# Reading mutations at a nanobody's interface with a GAF domain protein

Target, a GAF domain-containing protein from Comamonadaceae: MSAPQDDPLVAQAYGLLVATADHRGDAALDENVHKVLAVLRSRMKMDVVFVSRFENGQRIFKAVDAAPRTAGHVRPGHGDPLEESWCHRIVNGRLPQYIHDAAPLVESGEAPPSGKGIGTHLSVPVVLSDGQVFGTLCAFAFHVNEDVSLQDVWRLRAVADLIAKRIEPDKA

Starting binder, a nanobody (VHH): EVQLVESGGGLVQAGESLRLSCAASGSLFNVLDMGWYRQPPGKQREGVAAILSDGSTIYAESVKGRFAISKANAKNTVYLQMNSLRPEDTAVYYCKVLKGLRLYWGQGTQVTVSS

Here is the predicted structure of the unmutated complex.
């Protein structure tokens, strides 16, 4: 993981997720997690940023920050079967973590049709200290976003690691 | 499920090169990514380089232009070529693979760069 202080976005996430003494445990996707999602959406110029959880054969949207006109496209508490989710295909290496334009992948059938309208899409795993994947941290836009590149995968991974620490109050 | 064994570490002089290898005991099909991390003395583990599932590579700024990650699919092996080594590259280097819903680490190989 990169040093948090070297990237202003990651440093801001560190302050909200790690420097705060108000942890609630592994199920707590609290106000500070939502603030981090909003920072990511603004700084990366995306339309939707969310954290998902894989549980009981489902991908459940646990925390979502979305632009007002896109609200409702990804709803907290909603779930889809793992095999129909983008998140699960990505963590299994069947779709890339960085997608410049998702439209061809949906048209070809490589990506699930639930992604109709998505342009640029980034997704990284949220990995707990025991090595298990909790779910994903994802950011996407309904257009091709030229301000985001492959290197942003490292940035998003750094934030996902901080989210994992927030979820797990006990340290390894 | 997946066992990772690193090799190729050692003691070298600044400016020299080393090549690290990471051999996987199982198939690397459907691996999300494969990468190298390092833990310098007294510091936390940090990312060095990764090959993503689509074959693209990403590097930490501190190693860009000096280190190169590659893989040999037929051998289930990932390599890290480390050129122009510096004392600050001294660390235990770890191979990492995320496959399915689980992250796997190797036991690490020591790289020491003397000035």
């Amino acid at each position: 993981m990169s040093a948090p202080q070297d990237d202003p976005l990651v440093a801001q996430a560190y302050g909200l997720l790690v420097a705060t003494a108000d942890h609630r445990g592994d199920a707590a996707l609290d106000e500070n997690v939502h603030k981090v999602l909003a920072v990511l959406r603004s700084r990366m110029k995306m339309d939707v940023v969310f954290v998902s959880r894989f549980e009981n054969g489902q991908r459940i949207f646990k925390a979502v920050d979305a632009a007002p006109r896109t609200a409702g496209h990804v709803r907290p508490g909603h779930g889809d079967p793992l095999e129909e989710s983008w998140c699960h295909r990505i963590v299994n290496g069947r779709l890339p973590q960085y997608i410049h334009d998702a439209a061809p992948l949906v048209e070809s059938g490589e990506a699930p049709p639930s992604g109709k309208g998505i342009g640029t899409h980034l997704s990284v795993p949220v990995v707990l200290s025991d090595g298990q994947v909790f779910g994903t941290l994802c950011a996407f836009a309904f257009h091709v976003n030229e301000d985001v590149s492959l290197q942003d995968v490292w940035r998003l991974r750094a934030v996902a690691d901080l989210i994992a620490k927030r979820i797990e109050p006990d340290k390894a | 499920e997946v066992q990772l064994v690193e090799s190729g570490g050692g003691l070298v002089q600044a400016g020299e090169s080393l090549r690290l290898s990471c051999a996987a005991s199982g198939s690397l099909f459907n691996v999300l990514d494969m990468g190298w991390y390092r833990q310098p003395p007294g510091k936390q583990r940090e990312g060095v380089a990764a090959i993503l599932s689509d074959g693209s590579t990403i590097y930490a700024e501190s190693v860009k232009g000096r280190f190169a990650i590659s893989k040999a699919n037929a051998k289930n092996t990932v390599y890290l070529q480390m050129n122009s080594l510096r004392p600050e590259d001294t660390a235990v280097y770890y191979c990492k693979v995320l496959k399915g819903l689980r992250l796997y680490w190797g036991q690490g190989t020591q790289v020491t760069v003397s000035s």

The binder's CDR1 loop meets the target around Val91, Gln97 and Arg157. CDR2 lies against a target helix bearing Leu150, Val153 and Trp154, while CDR3 covers target Phe54, Pro125 and Val127 and pairs with the backbone of target Gly131 and Val133. Numbering is sequential along each chain and follows no antibody scheme.

All structures and binding outcomes here are predicted by computer, not measured in a laboratory. Each candidate is made from, and compared with, the best design so far, called the parent.

## 1. S56Y/I58V

Does binding get worse or better with S56Y/I58V?

Prediction: Much worse, most likely. Binder Tyr56 touches target Leu150, as serine does. Binder Ile58 spans target Leu150, Val153 and Trp154, but the shorter valine reaches only Trp154. Reduced coverage of this hydrophobic helix face is a plausible cause, though tyrosine's bulk may contribute.

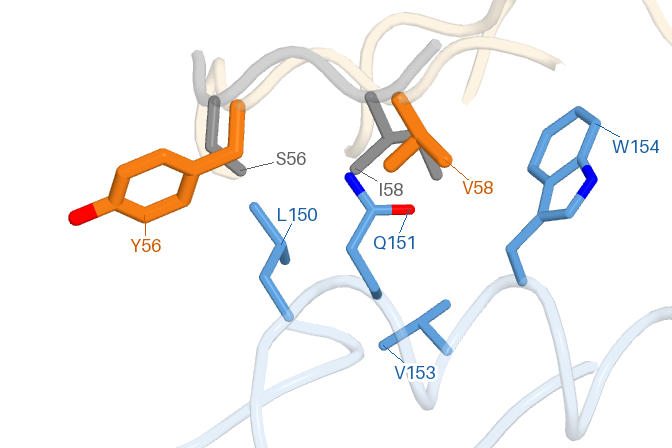
S56Y/I58V, with old side chains gray, new ones orange, and target Leu150, Gln151, Val153 and Trp154 blue. In every panel, a dashed line is a polar contact in that particular model; the description keeps to bonds found in a majority of the models.

## 2. L32A

Does L32A make the binder stick better to the target?

Prediction: Yes, it is expected to improve binding, and L32A is carried forward. In CDR1, Leu32 contacts target Ile90, Val91, Gln97 and Pro125, whereas alanine keeps only Val91. Elsewhere, binder Leu52 gains target Gln97, binder Arg102 gains target Gln132, and binder Ser53 hydrogen-bonds to the backbone of target Leu95, although binder Leu98 leaves target Val133. The smaller side chain may let neighboring loops settle more comfortably.

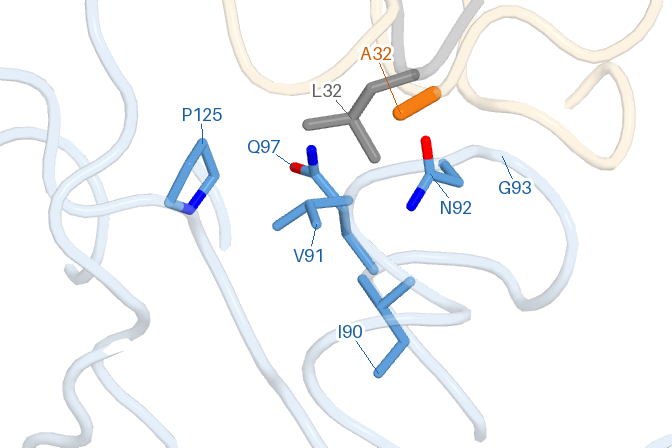
L32A beside target Ile90, Val91, Gln97 and Pro125.

## 3. L52W/S53Q

Is L52W/S53Q an upgrade over the parent?

Prediction: No, it is a sideways move. In CDR2, Trp52 keeps leucine's contacts with target Gln97 and Val153, adding Leu150 and a hydrogen bond to Gln97. Binder Gln53 gives up serine's hold on target Gly93 and Leu95, and other CDR2 contacts with target Pro96, Leu150 and Val153 disappear. Gains and losses may cancel.

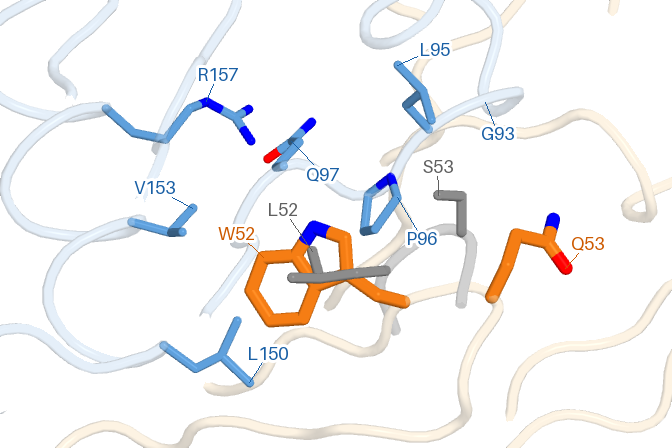
L52W/S53Q near target Gly93, Leu95, Gln97, Leu150 and Val153.

## 4. L52I/G100I

Is complex formation favored or disfavored by L52I/G100I?

Prediction: Strongly disfavored. In the parent, binder Leu52 rests on target Gln97 and Val153, and Gly100 in CDR3 grazes target Asn92. The candidate cannot be placed reliably on the target, so its contacts offer no explanation. Either branched isoleucine could strain its loop.

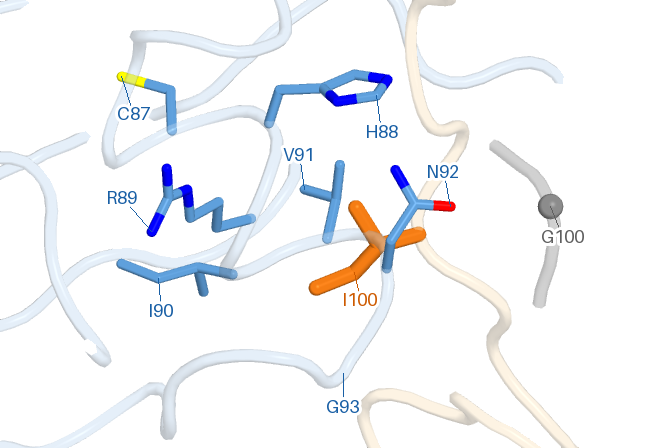
G100I laid onto the parent's pose, near target His88, Val91 and Asn92.

## 5. K99T/L101M

After K99T/L101M, does the binder bind more or less avidly?

Prediction: More avidly in the model, and both CDR3 mutations join the parent. Neither lysine nor threonine at binder position 99 holds a lasting contact. Binder Met101 retains leucine's packing against target Phe54, His88, Val91 and Val133 and adds Asn92, but loses the backbone hydrogen bond to Val133. Binder Asn30 also gains a hydrogen bond to target Asn92, while binder Ser53 loses its bond to target Leu95. Flexible methionine may fit this patch better, though the two mutations cannot be credited separately.

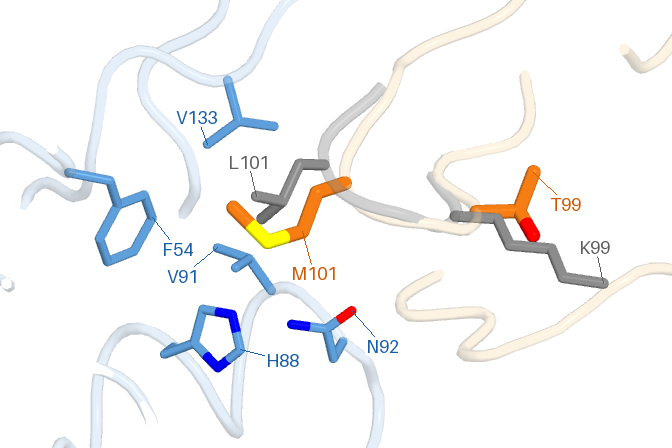
K99T/L101M with target Phe54, His88, Val91, Asn92 and Val133.

## 6. G100I

Does G100I undermine what the parent already does well?

Prediction: Yes, severely. Binder Gly100 has no lasting target contact, yet replacing it alone leaves no dependable bound arrangement. Glycine allows backbone shapes that isoleucine resists, so CDR3 may need it to turn. This mutation could also account for candidate 4.

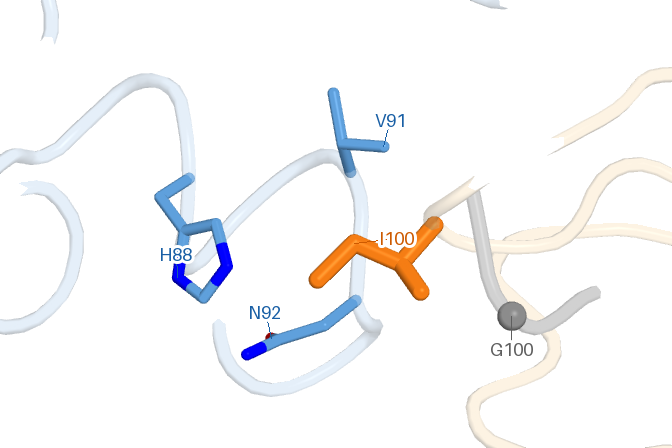
G100I near target His88, Val91 and Asn92.

## 7. D54F

Is binding worse or better with D54F?

Prediction: Most likely neither. In CDR2, Asp54 touches target Pro96, and phenylalanine extends that contact to target Arg94 and Leu95. The broader contact brings no predicted benefit, perhaps because this target loop does little to bury an aromatic ring.

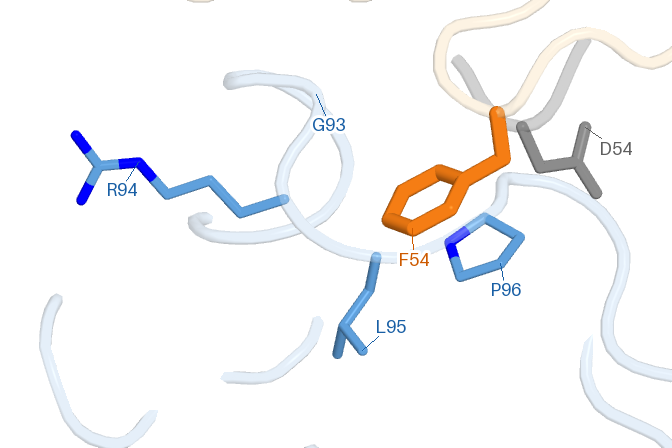
D54F beside target Gly93, Arg94, Leu95 and Pro96.

## 8. M101P

Does M101P help the binder stick to the target?

Prediction: No, it makes modelled binding far worse. Binder Met101 nestles among target Phe54, His88, Val91, Asn92 and Val133, while the proline candidate finds no convincing placement. Proline lacks methionine's reach and restricts the backbone, so it probably disturbs both the packing and the shape of CDR3.

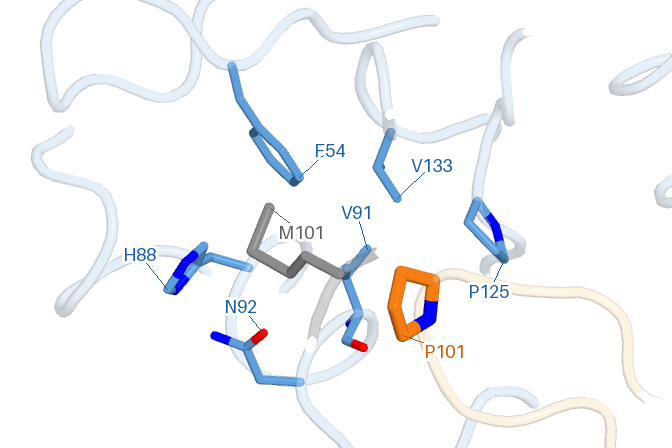
M101P with target Phe54, His88, Val91, Asn92 and Val133.

## 9. D33W/R102K

Is D33W/R102K an upgrade for binding?

Prediction: No, it is expected to match the parent. In CDR1, Asp33 hydrogen-bonds to target Gln97 and forms a salt bridge with target Arg157; tryptophan trades both for packing against that arginine. Binder Lys102 only brushes the target, losing arginine's bond to the Asp130 backbone. Binder Leu98 and Trp105 gain target Val133 and Gly131 respectively, and binder Lys96 no longer sits close to the like-charged target Arg157. New packing and less repulsion may offset the lost bonds.

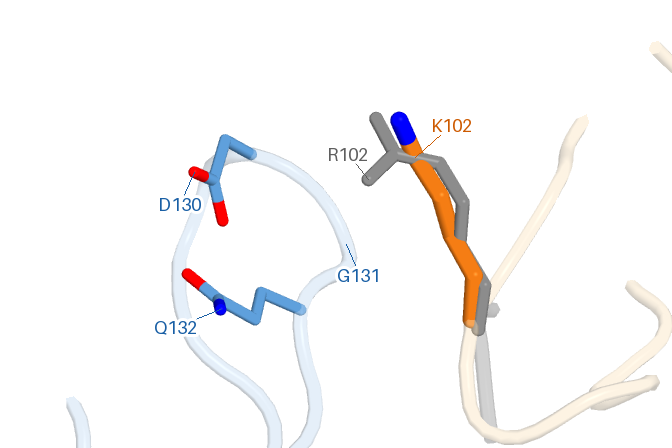
R102K beside target Asp130, Gly131 and Gln132.

## 10. Y59R

Does Y59R favor or disfavor complex formation?

Prediction: Neither; formation looks unaffected. In CDR2, Tyr59 makes a backbone hydrogen bond to target Gln151. Arginine keeps it and adds one to target Trp154, which binder Tyr37 now also touches. Backbone bonds need no particular side chain, which may explain the tolerance, but the added contacts bring no evident gain.

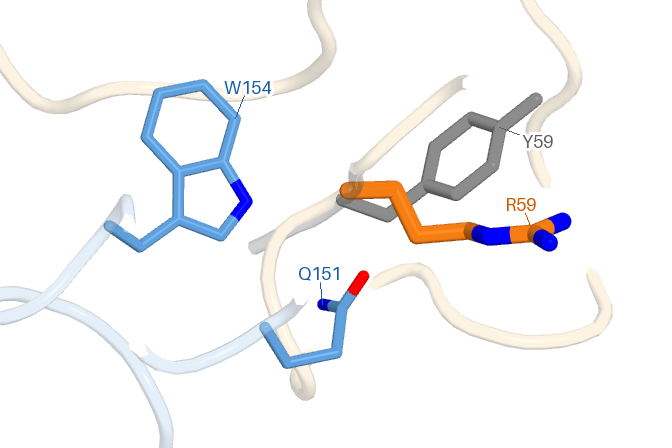
Y59R with target Gln151 and Trp154.

## 11. D33G/L103I

After D33G/L103I, is the target bound more or less avidly?

Prediction: Far less avidly, it seems, and in a different modelled orientation. Binder Gly33 loses aspartate's links to target Gln97 and Arg157. In CDR3, Leu103 rests on target Val127 and pairs with the backbone of target Gly131, whereas Ile103 only skims target Pro96, Tyr98, Ile99 and Leu105. Candidate 9 tolerates losing the salt bridge, so that alone seems insufficient. An emptied position 33 or branching near the backbone at 103 may be responsible.

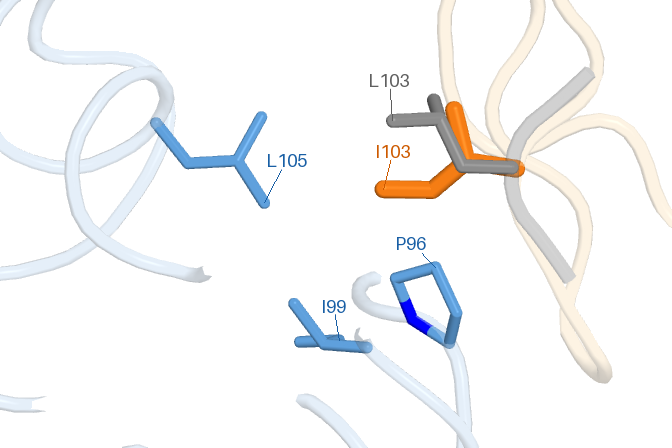
L103I with the parent laid onto the new pose, near target Pro96, Ile99 and Leu105.

## 12. L52F/R102G

Does L52F/R102G undermine the parent's hold on the target?

Prediction: Yes, computed binding falls sharply. Binder Phe52 adds target Leu150 and Val153 to leucine's Gln97 contact, while binder Gly102 loses arginine's bond to target Asp130. New hydrogen bonds reach target Gly93 and Val91, but binder Asp54, Ile58 and Met101 lose target Pro96, Val153 and Phe54 respectively. Since earlier candidates tolerate Trp52 and Lys102, a CDR3 loosened by glycine is a reasonable but unproven explanation.

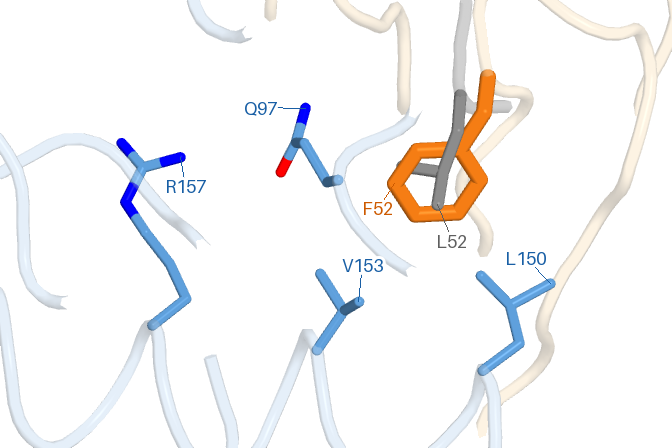
L52F near target Gln97, Leu150, Val153 and Arg157.

## 13. S56R/I58F

Does S56R/I58F leave binding worse or better?

Prediction: Far worse, most likely. The parent's Ser56 and Ile58 together cover target Leu150, Val153 and Trp154. The candidate shifts, with Arg56 bonding to the backbone of target Gly77 and Phe58 lying against target Gln58. Binder Met101 also loses target Asn92. The larger pair may not fit against the helix, and, as in candidate 1, their effects cannot be separated.

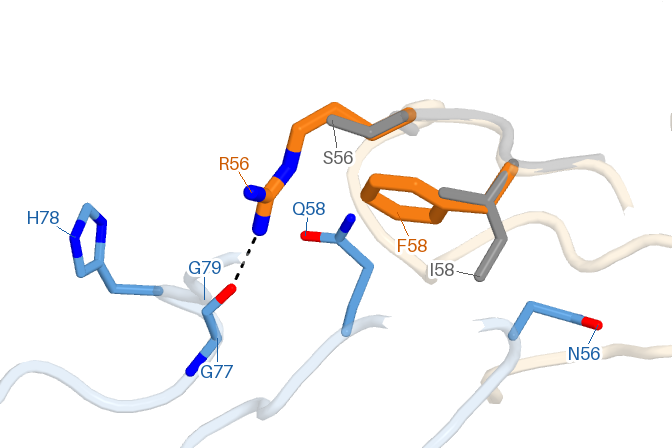
S56R/I58F with the parent laid onto the new pose, near target Asn56, Gln58 and Gly77.

## 14. L98I

Does the binder stick better with L98I?

Prediction: No, modelled binding stays roughly where it is. At this CDR3 position, leucine and isoleucine both lean on target Pro125. Their matching size and hydrophobic character appear to serve equally well.

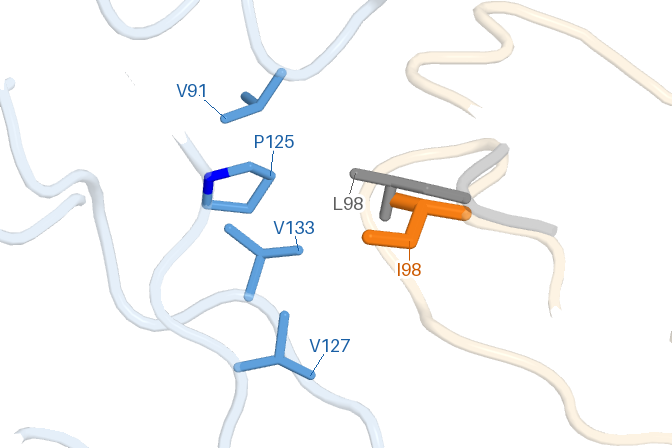
L98I among target Val91, Pro125, Val127 and Val133.

## 15. L98M

Is L98M a step up from the parent?

Prediction: No, it is a step sideways. Binder Met98 keeps leucine's contact with target Pro125 and also reaches target Val133. Together with candidate 14, this suggests that the position accepts several medium-sized hydrophobic side chains without rewarding extra reach.

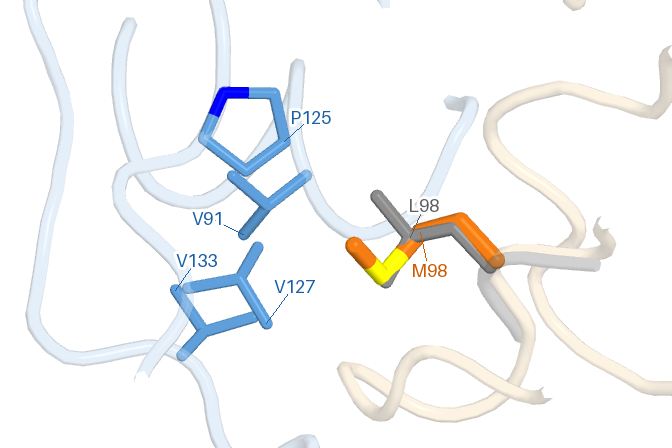
L98M among target Val91, Pro125, Val127 and Val133.

## 16. S53R/Y59R

Is the complex favored or disfavored by S53R/Y59R?

Prediction: Heavily disfavored. Binder Arg53 keeps serine's contact with target Gly93 and bonds to its backbone, while binder Arg59 retains the bond to target Gln151. However, binder Ala32, Leu52 and Asp54 lose target Val91, Gln97 and Pro96 respectively. Y59R alone is neutral, which points to S53R or the combination. The long, charged Arg53 may displace its neighbors.

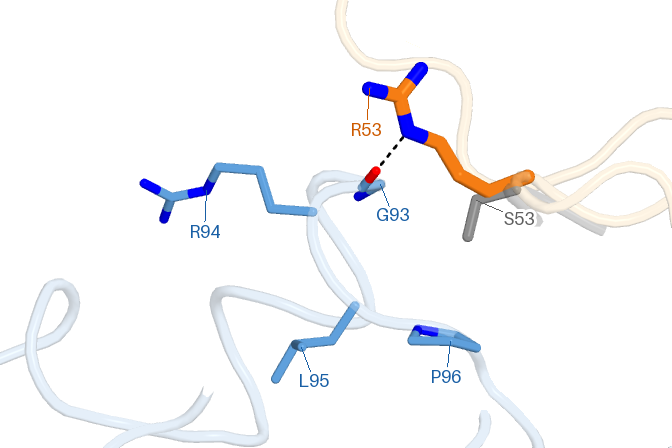
S53R beside target Gly93, Arg94, Leu95 and Pro96.

## 17. A50P/L98Y

With A50P/L98Y, does the binder hold on more or less avidly?

Prediction: Much less avidly, according to the model. In the parent, Ala50 in CDR2 touches target Trp154 and Leu98 touches target Pro125. The candidate's placement is too uncertain to interpret. Proline could distort the start of CDR2, or tyrosine could crowd a space suited to slimmer side chains.

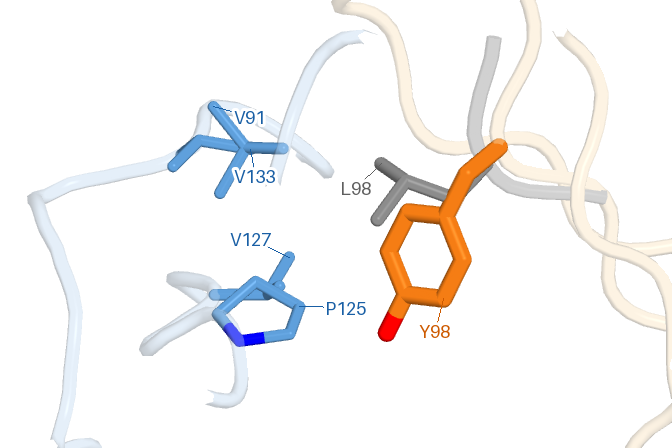
L98Y laid onto the parent's pose, near target Val91, Pro125, Val127 and Val133.

## 18. Y59W/L103A

Does Y59W/L103A undermine the parent's strengths?

Prediction: No, it builds on them, and both mutations are kept. Binder Trp59 preserves the backbone bond to target Gln151 and now packs against that residue too. Binder Ala103 gives up leucine's contact with target Val127 but keeps its packing and backbone pairing with target Gly131. Binder Asp54 loses target Pro96. The broader ring, an easier fit for CDR3, or both may explain the gain.

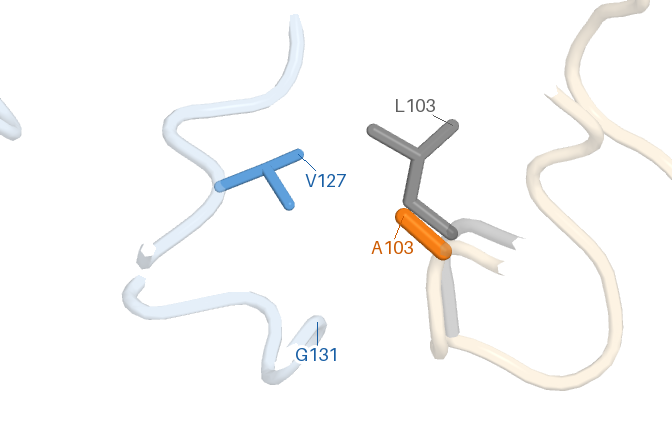
L103A beside target Val127 and Gly131.

## What the predictions favor

The best design overall carries L32A/Y59W/K99T/L101M/L103A. It is predicted to bind far better than the starting design, with a confidently modelled interface.

Final sequence: EVQLVESGGGLVQAGESLRLSCAASGSLFNVADMGWYRQPPGKQREGVAAILSDGSTIWAESVKGRFAISKANAKNTVYLQMNSLRPEDTAVYYCKVLTGMRAYWGQGTQVTVSS

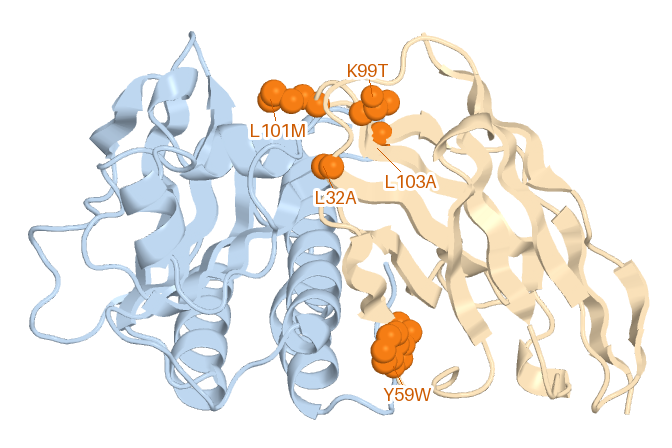
The final complex, with the target pale blue, the binder pale orange, and side chains that differ from the start as orange spheres.

The predictions favor hydrophobic coverage of two patches: binder Ile58 on the target helix around Leu150, Val153 and Trp154, and binder Met101 among target Phe54, His88, Val91 and Val133. Hydrogen bonds surround them, linking binder Asn30 to target Asn92, binder Trp59 to target Gln151, and binder Arg102 and Ala103 to the target backbone at Asp130 and Gly131. Binder Asp33 pairs with target Arg157, although tryptophan can stand in alongside R102K.

Within the binder, small residues are favored at Ala32 and Gly100, each supported by a single mutation. Thr99 with Met101, and Trp59 with Ala103, are supported only as pairs. Position 98 accepts leucine, isoleucine or methionine, and phenylalanine at 54 adds contact without predicted gain.

The predictions argue most directly against isoleucine at 100 and proline at 101. Paired mutations also counsel caution with bulky residues at 56, resizing Ile58, glycine at 33 or 102, arginine at 53, isoleucine at 103, proline at 50 and tyrosine at 98. Overall, the model appears to reward side chains that let all three loops sit on the target together more than it rewards extra contact at any one position.